Student: The target is a bacterial acetyltransferase of the GNAT family, and the site spans helices, strands and loops in its N-terminal portion.

Its sequence is: MADITYRTMQAADIPAALALWRTIPGLALDAADEPAALAAFLARNPGLSDIALADGAIIATLLCGEDGRRATFYHLAVAADWRGQGIARQLLARAEDRLRARGILKMRLLVLGDNALGNAYWPKQGWRQQSELNYYSKSLI

The starting antibody Fv is: VH: QVQLVQSGAEVKKPGASVKVSCKAFGYTFTGGDIHWVRQAPGQGLEWVGWINMALGITNYAQKFQGRVTMTRDTSISTAYMELSRLRSDDTAVYYCARLSPDDPKLDIWGQGTMVTVSS VL: DIQMTQSPSSVSASVGDRVTIACRASESVFNALNWYQQRPGKAPQLLIYAADRLQSGVPSRFSGSGSGTDFTLTINSLQPEDFATYYCQQLLYDPLTFGGGTKLEIK

Modelled complex:
Amino acid sequence: MADITYRTMQAADIPAALALWRTIPGLALDAADEPAALAAFLARNPGLSDIALADGAIIATLLCGEDGRRATFYHLAVAADWRGQGIARQLLARAEDRLRARGILKMRLLVLGDNALGNAYWPKQGWRQQSELNYYSKSLI
Amino acid sequence: QVQLVQSGAEVKKPGASVKVSCKAFGYTFTGGDIHWVRQAPGQGLEWVGWINMALGITNYAQKFQGRVTMTRDTSISTAYMELSRLRSDDTAVYYCARLSPDDPKLDIWGQGTMVTVSS
Amino acid sequence: DIQMTQSPSSVSASVGDRVTIACRASESVFNALNWYQQRPGKAPQLLIYAADRLQSGVPSRFSGSGSGTDFTLTINSLQPEDFATYYCQQLLYDPLTFGGGTKLEIK
Repeated sequence: MADITYRTMQAADIPAALALWRTIPGLALDAADEPAALAAFLARNPGLSDIALADGAIIATLLCGEDGRRATFYHLAVAADWRGQGIARQLLARAEDRLRARGILKMRLLVLGDNALGNAYWPKQGWRQQSELNYYSKSLI
Repeated sequence: QVQLVQSGAEVKKPGASVKVSCKAFGYTFTGGDIHWVRQAPGQGLEWVGWINMALGITNYAQKFQGRVTMTRDTSISTAYMELSRLRSDDTAVYYCARLSPDDPKLDIWGQGTMVTVSS
Repeated sequence: DIQMTQSPSSVSASVGDRVTIACRASESVFNALNWYQQRPGKAPQLLIYAADRLQSGVPSRFSGSGSGTDFTLTINSLQPEDFATYYCQQLLYDPLTFGGGTKLEIK
């Protein structure tokens, strides 16, 4: 019905993106999602993160960063009323094109262990679980 | 031509409520977020909050939390801002402005609605 | 809340002059900053968005610069219609605060 358009996320989109993320069950926000941290992330990764818009309203996001070796996705989120319309697939396709153009050879994401739908979805899309690895983190704050 | 047309001036007593409307013309849909900004006489601009016209998500400045309610009726391309428990320092012109569908900018503003709260 | 401090609060200038208006944020807002013009009795009108991008239909004599905490609006070769009040606004942190305004008056 409404046309869906796509464009790269800008710093001024952050308040609306945060508002969307707060409505999404199971999407955890932490210090890396403070407005200044997100703006810094966008500045270090220009042109990689995307939003989908319906009638000018943000209805989906994909954060993407890369360090010259690999890319990582965060906050692939679609508003509940807009799911099942291929929006996530389009966001991913756009990100993959940009990453290939930059010479990035691998892209990664994390899915919570208890997210049954996510853990069923990604293998069907050709992604391989890295079960031979352990994820370790240590806070610097 | 794209424009936002607001309801007329209101005179209210302290303790009352006011509801200002903002109707969109000249675009097929309501566009993105509608922001509400007020300006007391002789003063600067103050952001009140916004409503996402498509999803109904709202975000209010803390100062107005609990007193402001923003709603919309997409069938008539209209946003509303209701401010309750009015005080004399709520006297201001209240503007609506749209967030552009292309970029995060307030590119179209309504003409403003003067709300006077008389003591 | 992010404090947006504009300077000067007013400036007198003549047609043809070059004027600069400063806007300082209390914390970095990166490039999430807009500039508006407001004529007496009228609604604000967008001039500049994303710190340095000119809104469609705005004369090229207007320009914006800066990032982080320090921003500048420049008006080259002032015209009679440019005598108005100018506001900056940050769009990164809720509430989306405005500067106090700069009134540009004819000398």

How should I read the comparisons?

Tutor: Every structure and binding outcome here is a computational prediction, not an assay result. Each round is compared with the parent, the best design so far. Antibody residues are marked heavy or light and numbered sequentially along each chain.

Student: The first round is heavy G31Y in CDR-H1, where the glycine grazes target D55 and G56. Is it predicted to strengthen or weaken binding?

Tutor: It is predicted to weaken it. The variant has no reliable pose, so I can only suggest that tyrosine crowds the target loop or restricts a backbone that needs glycine's freedom.

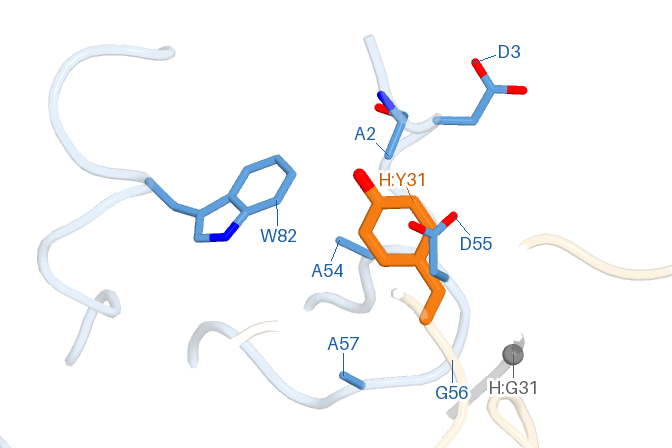
Heavy G31Y is overlaid on the parent's pose near target D55 and G56, with the old residue gray, the new orange and the target blue. Each close-up shows one of several predicted models, with close polar atoms joined by dashes; the description keeps to bonds found in a majority of the models.

Student: Heavy L55 in CDR-H2 rests against target A79. Would L55F be worth keeping?

Tutor: No, predicted binding declines, and the antibody cannot be placed with confidence. Both residues are hydrophobic, but a larger, flat ring may fit less well than branched leucine.

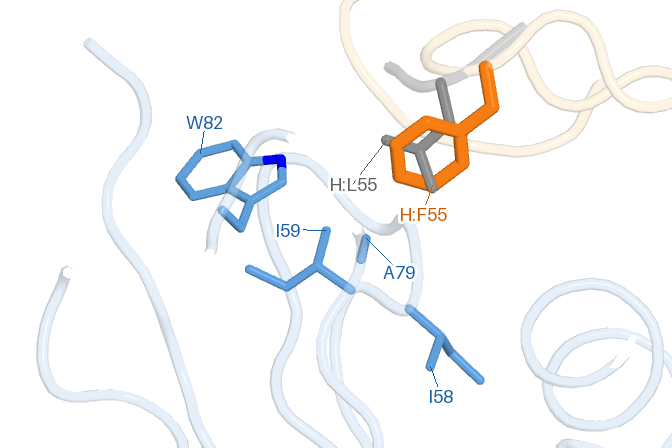
Heavy L55F is shown with target I58, I59, A79 and W82.

Student: Heavy D103 in CDR-H3 hydrogen-bonds to target Q10. How would you characterise D103A?

Tutor: Greatly improved predicted binding, so this becomes the parent. Alanine gives up that bond and only brushes target R7. Heavy N52 gains a hydrogen bond to the backbone of target I58, and the backbone bond to target R7 passes from heavy D102 to heavy P101. Perhaps stripping water from the aspartate costs more than its bond repays, or the smaller residue lets the loops settle better.

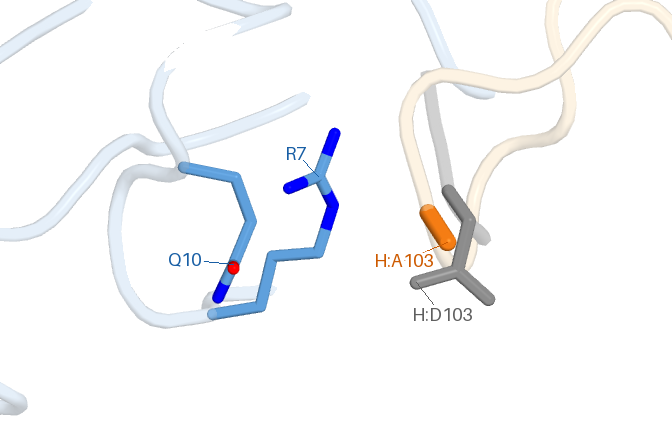
Heavy D103A is shown beside target R7 and Q10.

Student: Now heavy I57V comes with light L92V and Y93F. Heavy I57 contacts target L20 and T23, light L92 meets target I14, P35 and A39, and light Y93 lies against target P35. Stronger or weaker?

Tutor: Predicted to be much weaker, with no dependable pose. The valines shorten hydrophobic side chains and phenylalanine removes a hydroxyl. Lost packing is plausible, but no single substitution can be blamed.

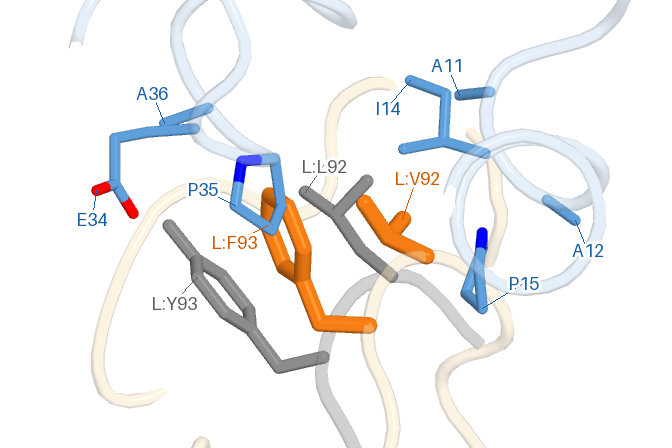
Light L92V and Y93F are overlaid on the parent's pose near target I14, P35 and A36.

Student: Light D94 in CDR-L3 hardly reaches target P15. If D94W were adopted, would it be worth keeping?

Tutor: Yes, modelled binding improves, and it joins heavy D103A in the parent. The tryptophan covers target P15, A16 and A19, while light L92 adds contact with target A11. Proline and alanines make a nonpolar helix face, which probably suits a broad ring better than a carboxylate.

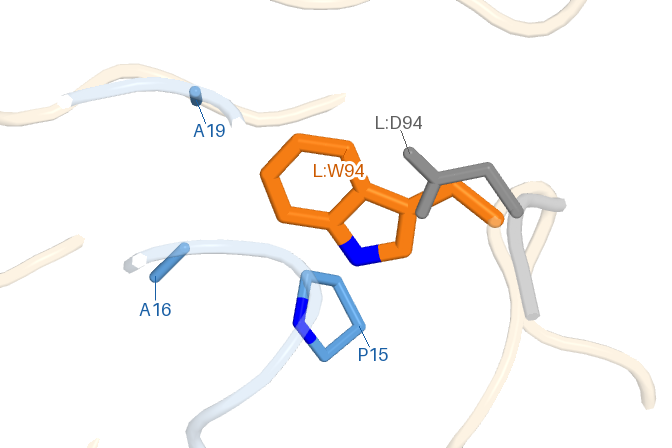
Light D94W is shown with target P15, A16 and A19.

Student: Heavy D33 in CDR-H1 sits against target A57. Characterise the outcome of D33T.

Tutor: Severely impaired binding in the prediction. Threonine holds no steady contact, the pose shifts, and the backbone bonds from heavy G32 to target D55 and heavy P101 to target R7 disappear. Aspartate may help position the heavy-chain loops in a way that threonine, branched near the backbone, does less well.

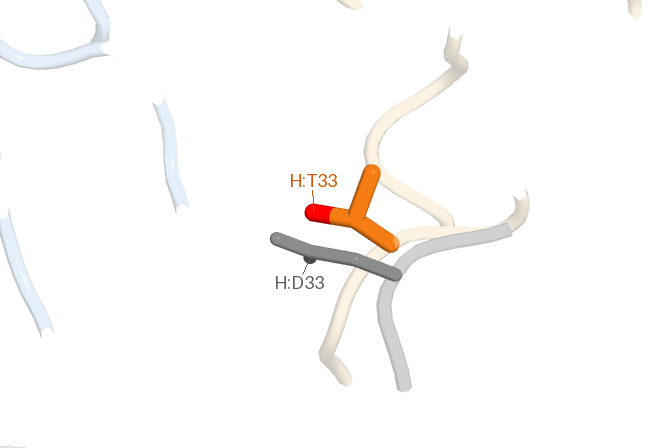
Heavy D33T is shown with the parent overlaid on the variant's pose.

Student: Heavy W50 in CDR-H2 lies on target A16 and A19. Does W50I strengthen or weaken binding?

Tutor: It is predicted to weaken it greatly. Isoleucine makes no lasting contact with the target. Alanines project very little, so the antibody probably has to supply the reach, and hydrophobicity alone is not enough.

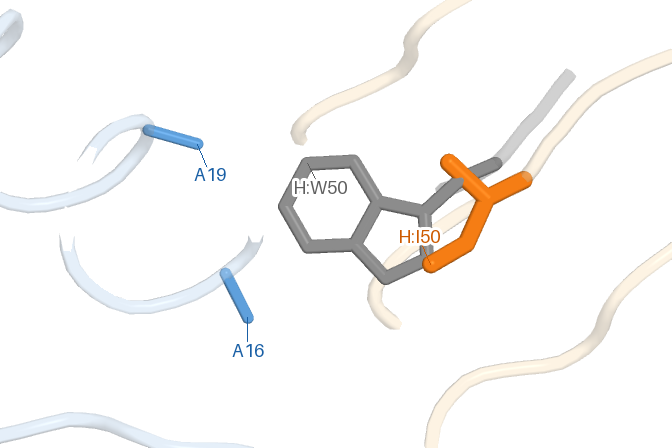
Heavy W50I is shown beside target A16 and A19.

Student: Heavy F29S, L99V and S100A come together. The old residues lightly touch target D55, G56 and R7, respectively. Is the set worth keeping?

Tutor: Yes, computed binding improves, and all three pass into the parent. None of the new residues contacts the target steadily, so the contacts do not explain the gain. Smaller side chains might alter loop shape, but their separate contributions are unknown.

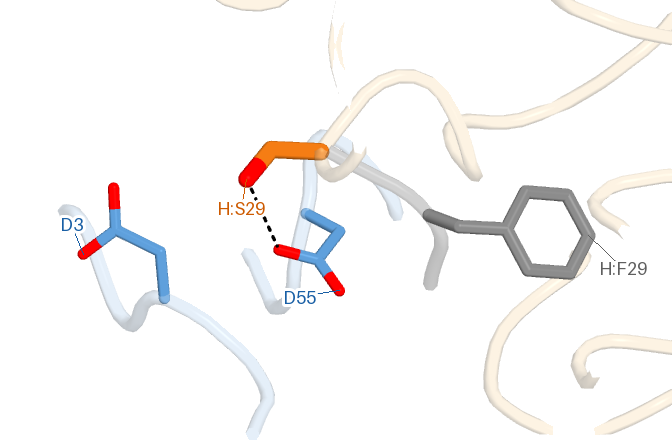
Heavy F29S is shown near target D3 and D55, with the parent overlaid on the new pose.

Student: Heavy D102 in CDR-H3 just brushes target R7. How would you describe the outcome of D102E?

Tutor: Essentially unchanged predicted binding, so the parent stays. Glutamate also just brushes target R7. It keeps the negative charge, and its extra length apparently buys no firm salt bridge.

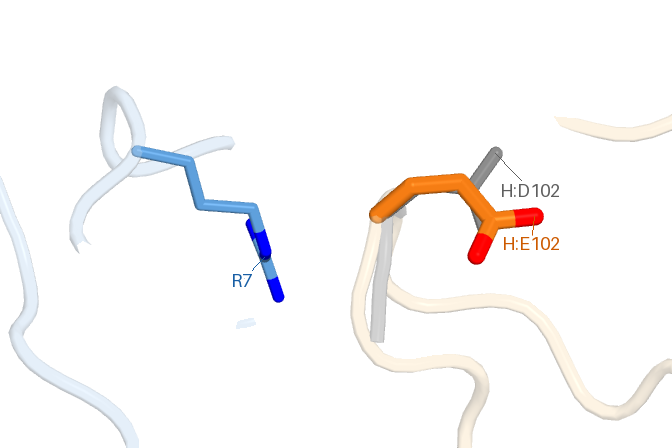
Heavy D102E is shown beside target R7.

Student: This round combines heavy D33T with light F30W and W94F. Heavy D33 now skims target A16, G56, A57 and I58. Light F30 in CDR-L1 rests on target A36, A39 and A40, and light W94 on target P15, A16 and A19. Stronger or weaker?

Tutor: Predicted to be weaker. Heavy T33 still skims target G56, A57 and I58. Light W30 trades target A36 for A43, and light F94 retains only target P15. Reduced coverage of that helix may matter, though the effects cannot be separated. The decline is milder than for heavy D33T alone on an earlier parent, so its cost may depend on context.

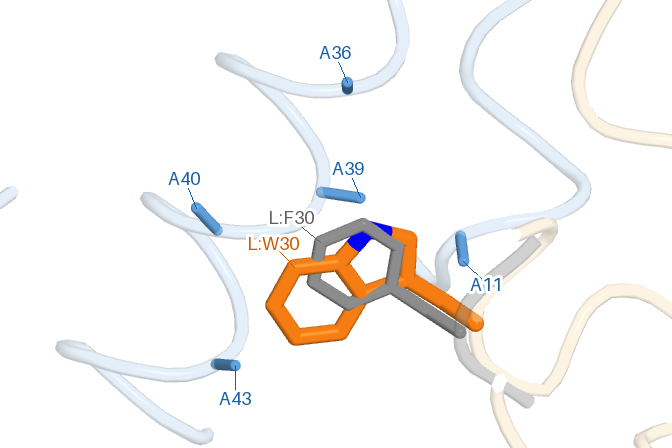
Light F30W is shown with target A36, A39, A40 and A43.

Student: Heavy L55 now nestles against target I59 and A79. Would L55G be worth adopting?

Tutor: No, expected binding falls sharply, and no trustworthy pose emerges. Glycine removes the side chain and loosens the backbone. Since phenylalanine also fares worse, this spot seems to favor a medium-sized, nonpolar residue.

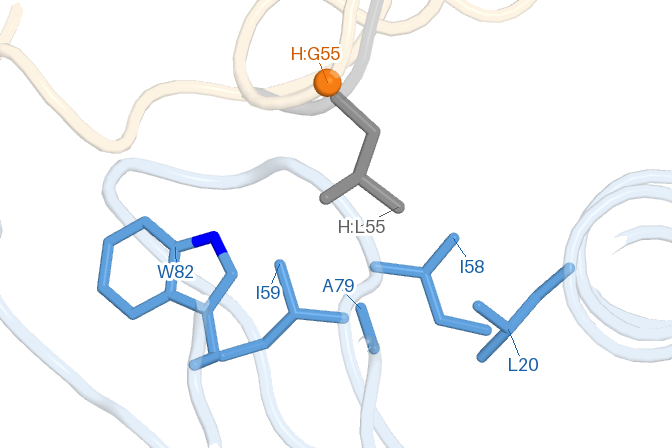
Heavy L55G is overlaid on the parent's pose near target I59, A79 and W82.

Student: Heavy N52 in CDR-H2 hydrogen-bonds to the backbone of target I58. Characterise N52Y.

Tutor: Impaired binding, as modelled. Tyrosine keeps a bond to that backbone and leans on target A57, as does heavy D33, while heavy A54 meets target W82. However, heavy L55 loses target I59 and A79. The ring may displace the loop, exchanging valuable leucine packing for less useful contacts.

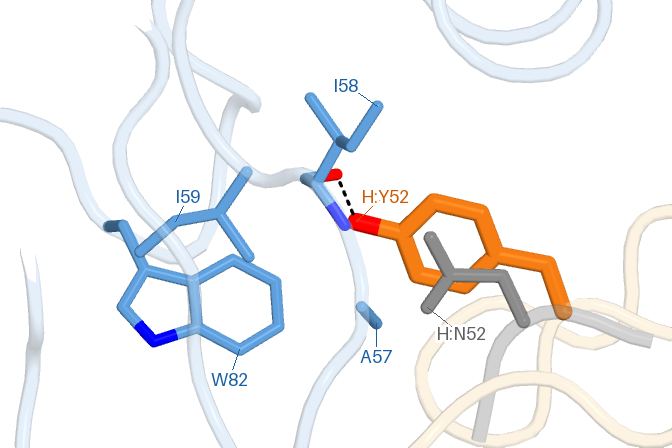
Heavy N52Y is shown with target A57, I58, I59 and W82.

Student: Consider heavy A54Y and P101D with light Y93G. Heavy A54 grazes target A54, A57, I59 and W82, the heavy P101 backbone bonds to target R7, and light Y93 contacts target P35. Is binding strengthened or weakened?

Tutor: Greatly weakened, the prediction says. The pose moves and none of the new residues keeps a stable contact. Heavy G32 and N52 lose their hydrogen bonds, and heavy L55 leaves target I59. Added bulk, lost proline rigidity and a missing aromatic ring could each contribute.

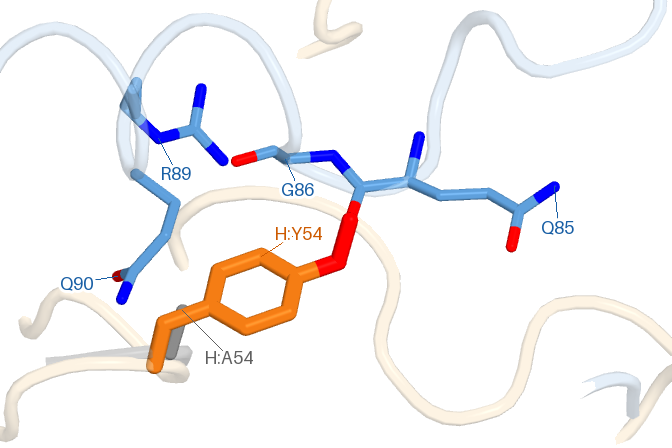
Heavy A54Y is shown near target Q85, G86, R89 and Q90, with the parent overlaid on the variant's pose.

Student: Heavy G32 in CDR-H1 forms a backbone-to-backbone hydrogen bond with target D55. Is G32A worth keeping?

Tutor: Not especially; predicted binding barely changes, and glycine stays. The bond persists, and heavy D33 gains packing against target A57. A backbone bond needs no particular side chain, and there seems to be room for a methyl group.

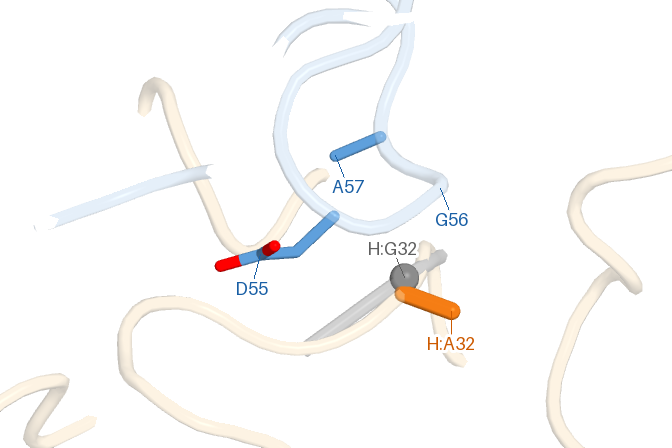
Heavy G32A is shown beside target D55, G56 and A57.

Student: Take heavy P104L with light F30L and L91V. Heavy P104 fits against target Q10, A12 and D13, light F30 against target A36, A39 and A40, and light L91 against target A12. What is the outcome?

Tutor: Strongly impaired predicted binding, without a credible pose. Two substitutions alter the packing around target A12, and the other takes a ring off an alanine-rich helix. Any or all could spoil the fit.

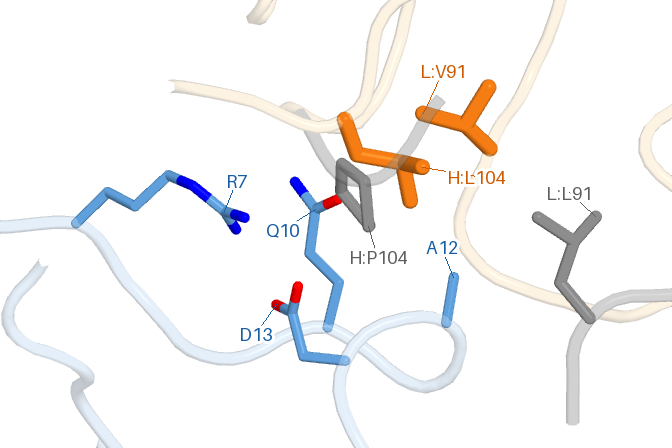
Heavy P104L and light L91V are shown with target R7, Q10, A12 and D13.

Student: Heavy T30 in CDR-H1 makes glancing contact with target D55. Does T30H strengthen or weaken binding?

Tutor: Neither; predicted binding stays about the same, and the parent is retained. Histidine's contact is equally slight, although heavy A54 gains packing on target W82. Heavy position 30 probably lies too near the rim to matter much.

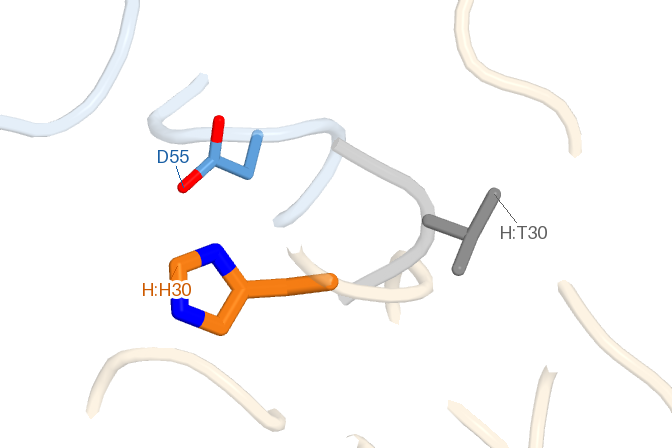
Heavy T30H is shown beside target D55.

Student: Which design ranks best overall?

Tutor: The one carrying heavy F29S, L99V, S100A and D103A with light D94W. Its predicted binding is far better than the start's, and its interface is modelled with confidence.

Its sequence is: VH: QVQLVQSGAEVKKPGASVKVSCKAFGYTSTGGDIHWVRQAPGQGLEWVGWINMALGITNYAQKFQGRVTMTRDTSISTAYMELSRLRSDDTAVYYCARVAPDAPKLDIWGQGTMVTVSS VL: DIQMTQSPSSVSASVGDRVTIACRASESVFNALNWYQQRPGKAPQLLIYAADRLQSGVPSRFSGSGSGTDFTLTINSLQPEDFATYYCQQLLYWPLTFGGGTKLEIK

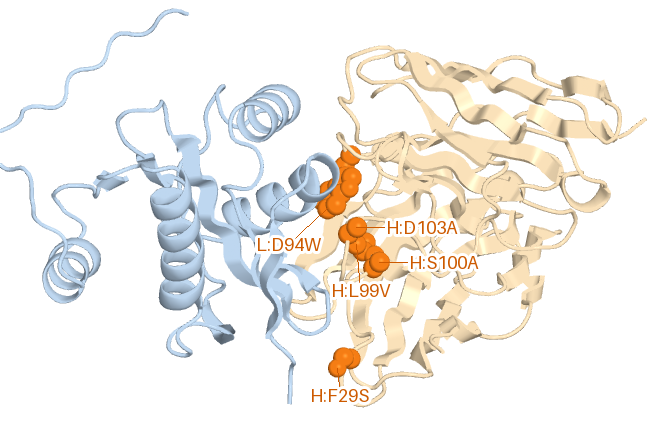
The final complex shows the target in pale blue, the antibody in pale orange and the side chains that differ from the start as orange spheres.

Student: What does this target want from a binder?

Tutor: The predictions favor broad rings over its alanine-rich helices, above all tryptophans at heavy 50 and light 94 against target A16 and A19. They also favor keeping light F30, L91, L92 and Y93 and heavy I57 and P104 for packing, although those change only in groups.

Along the strands and loops, they favor leucine at heavy 55 against target I59 and A79, asparagine at heavy 52 bonding to the target I58 backbone, and backbone bonds from heavy P101 to target R7 and from glycine or alanine at heavy 32 to target D55.

They disfavor aspartate at heavy 103 and light 94, yet prefer it to threonine at heavy 33, so charge has to be judged position by position. They also argue against the bulky rings tried at heavy 31, 52 and 55, and against trimming the side chains that cover the target's nonpolar surfaces.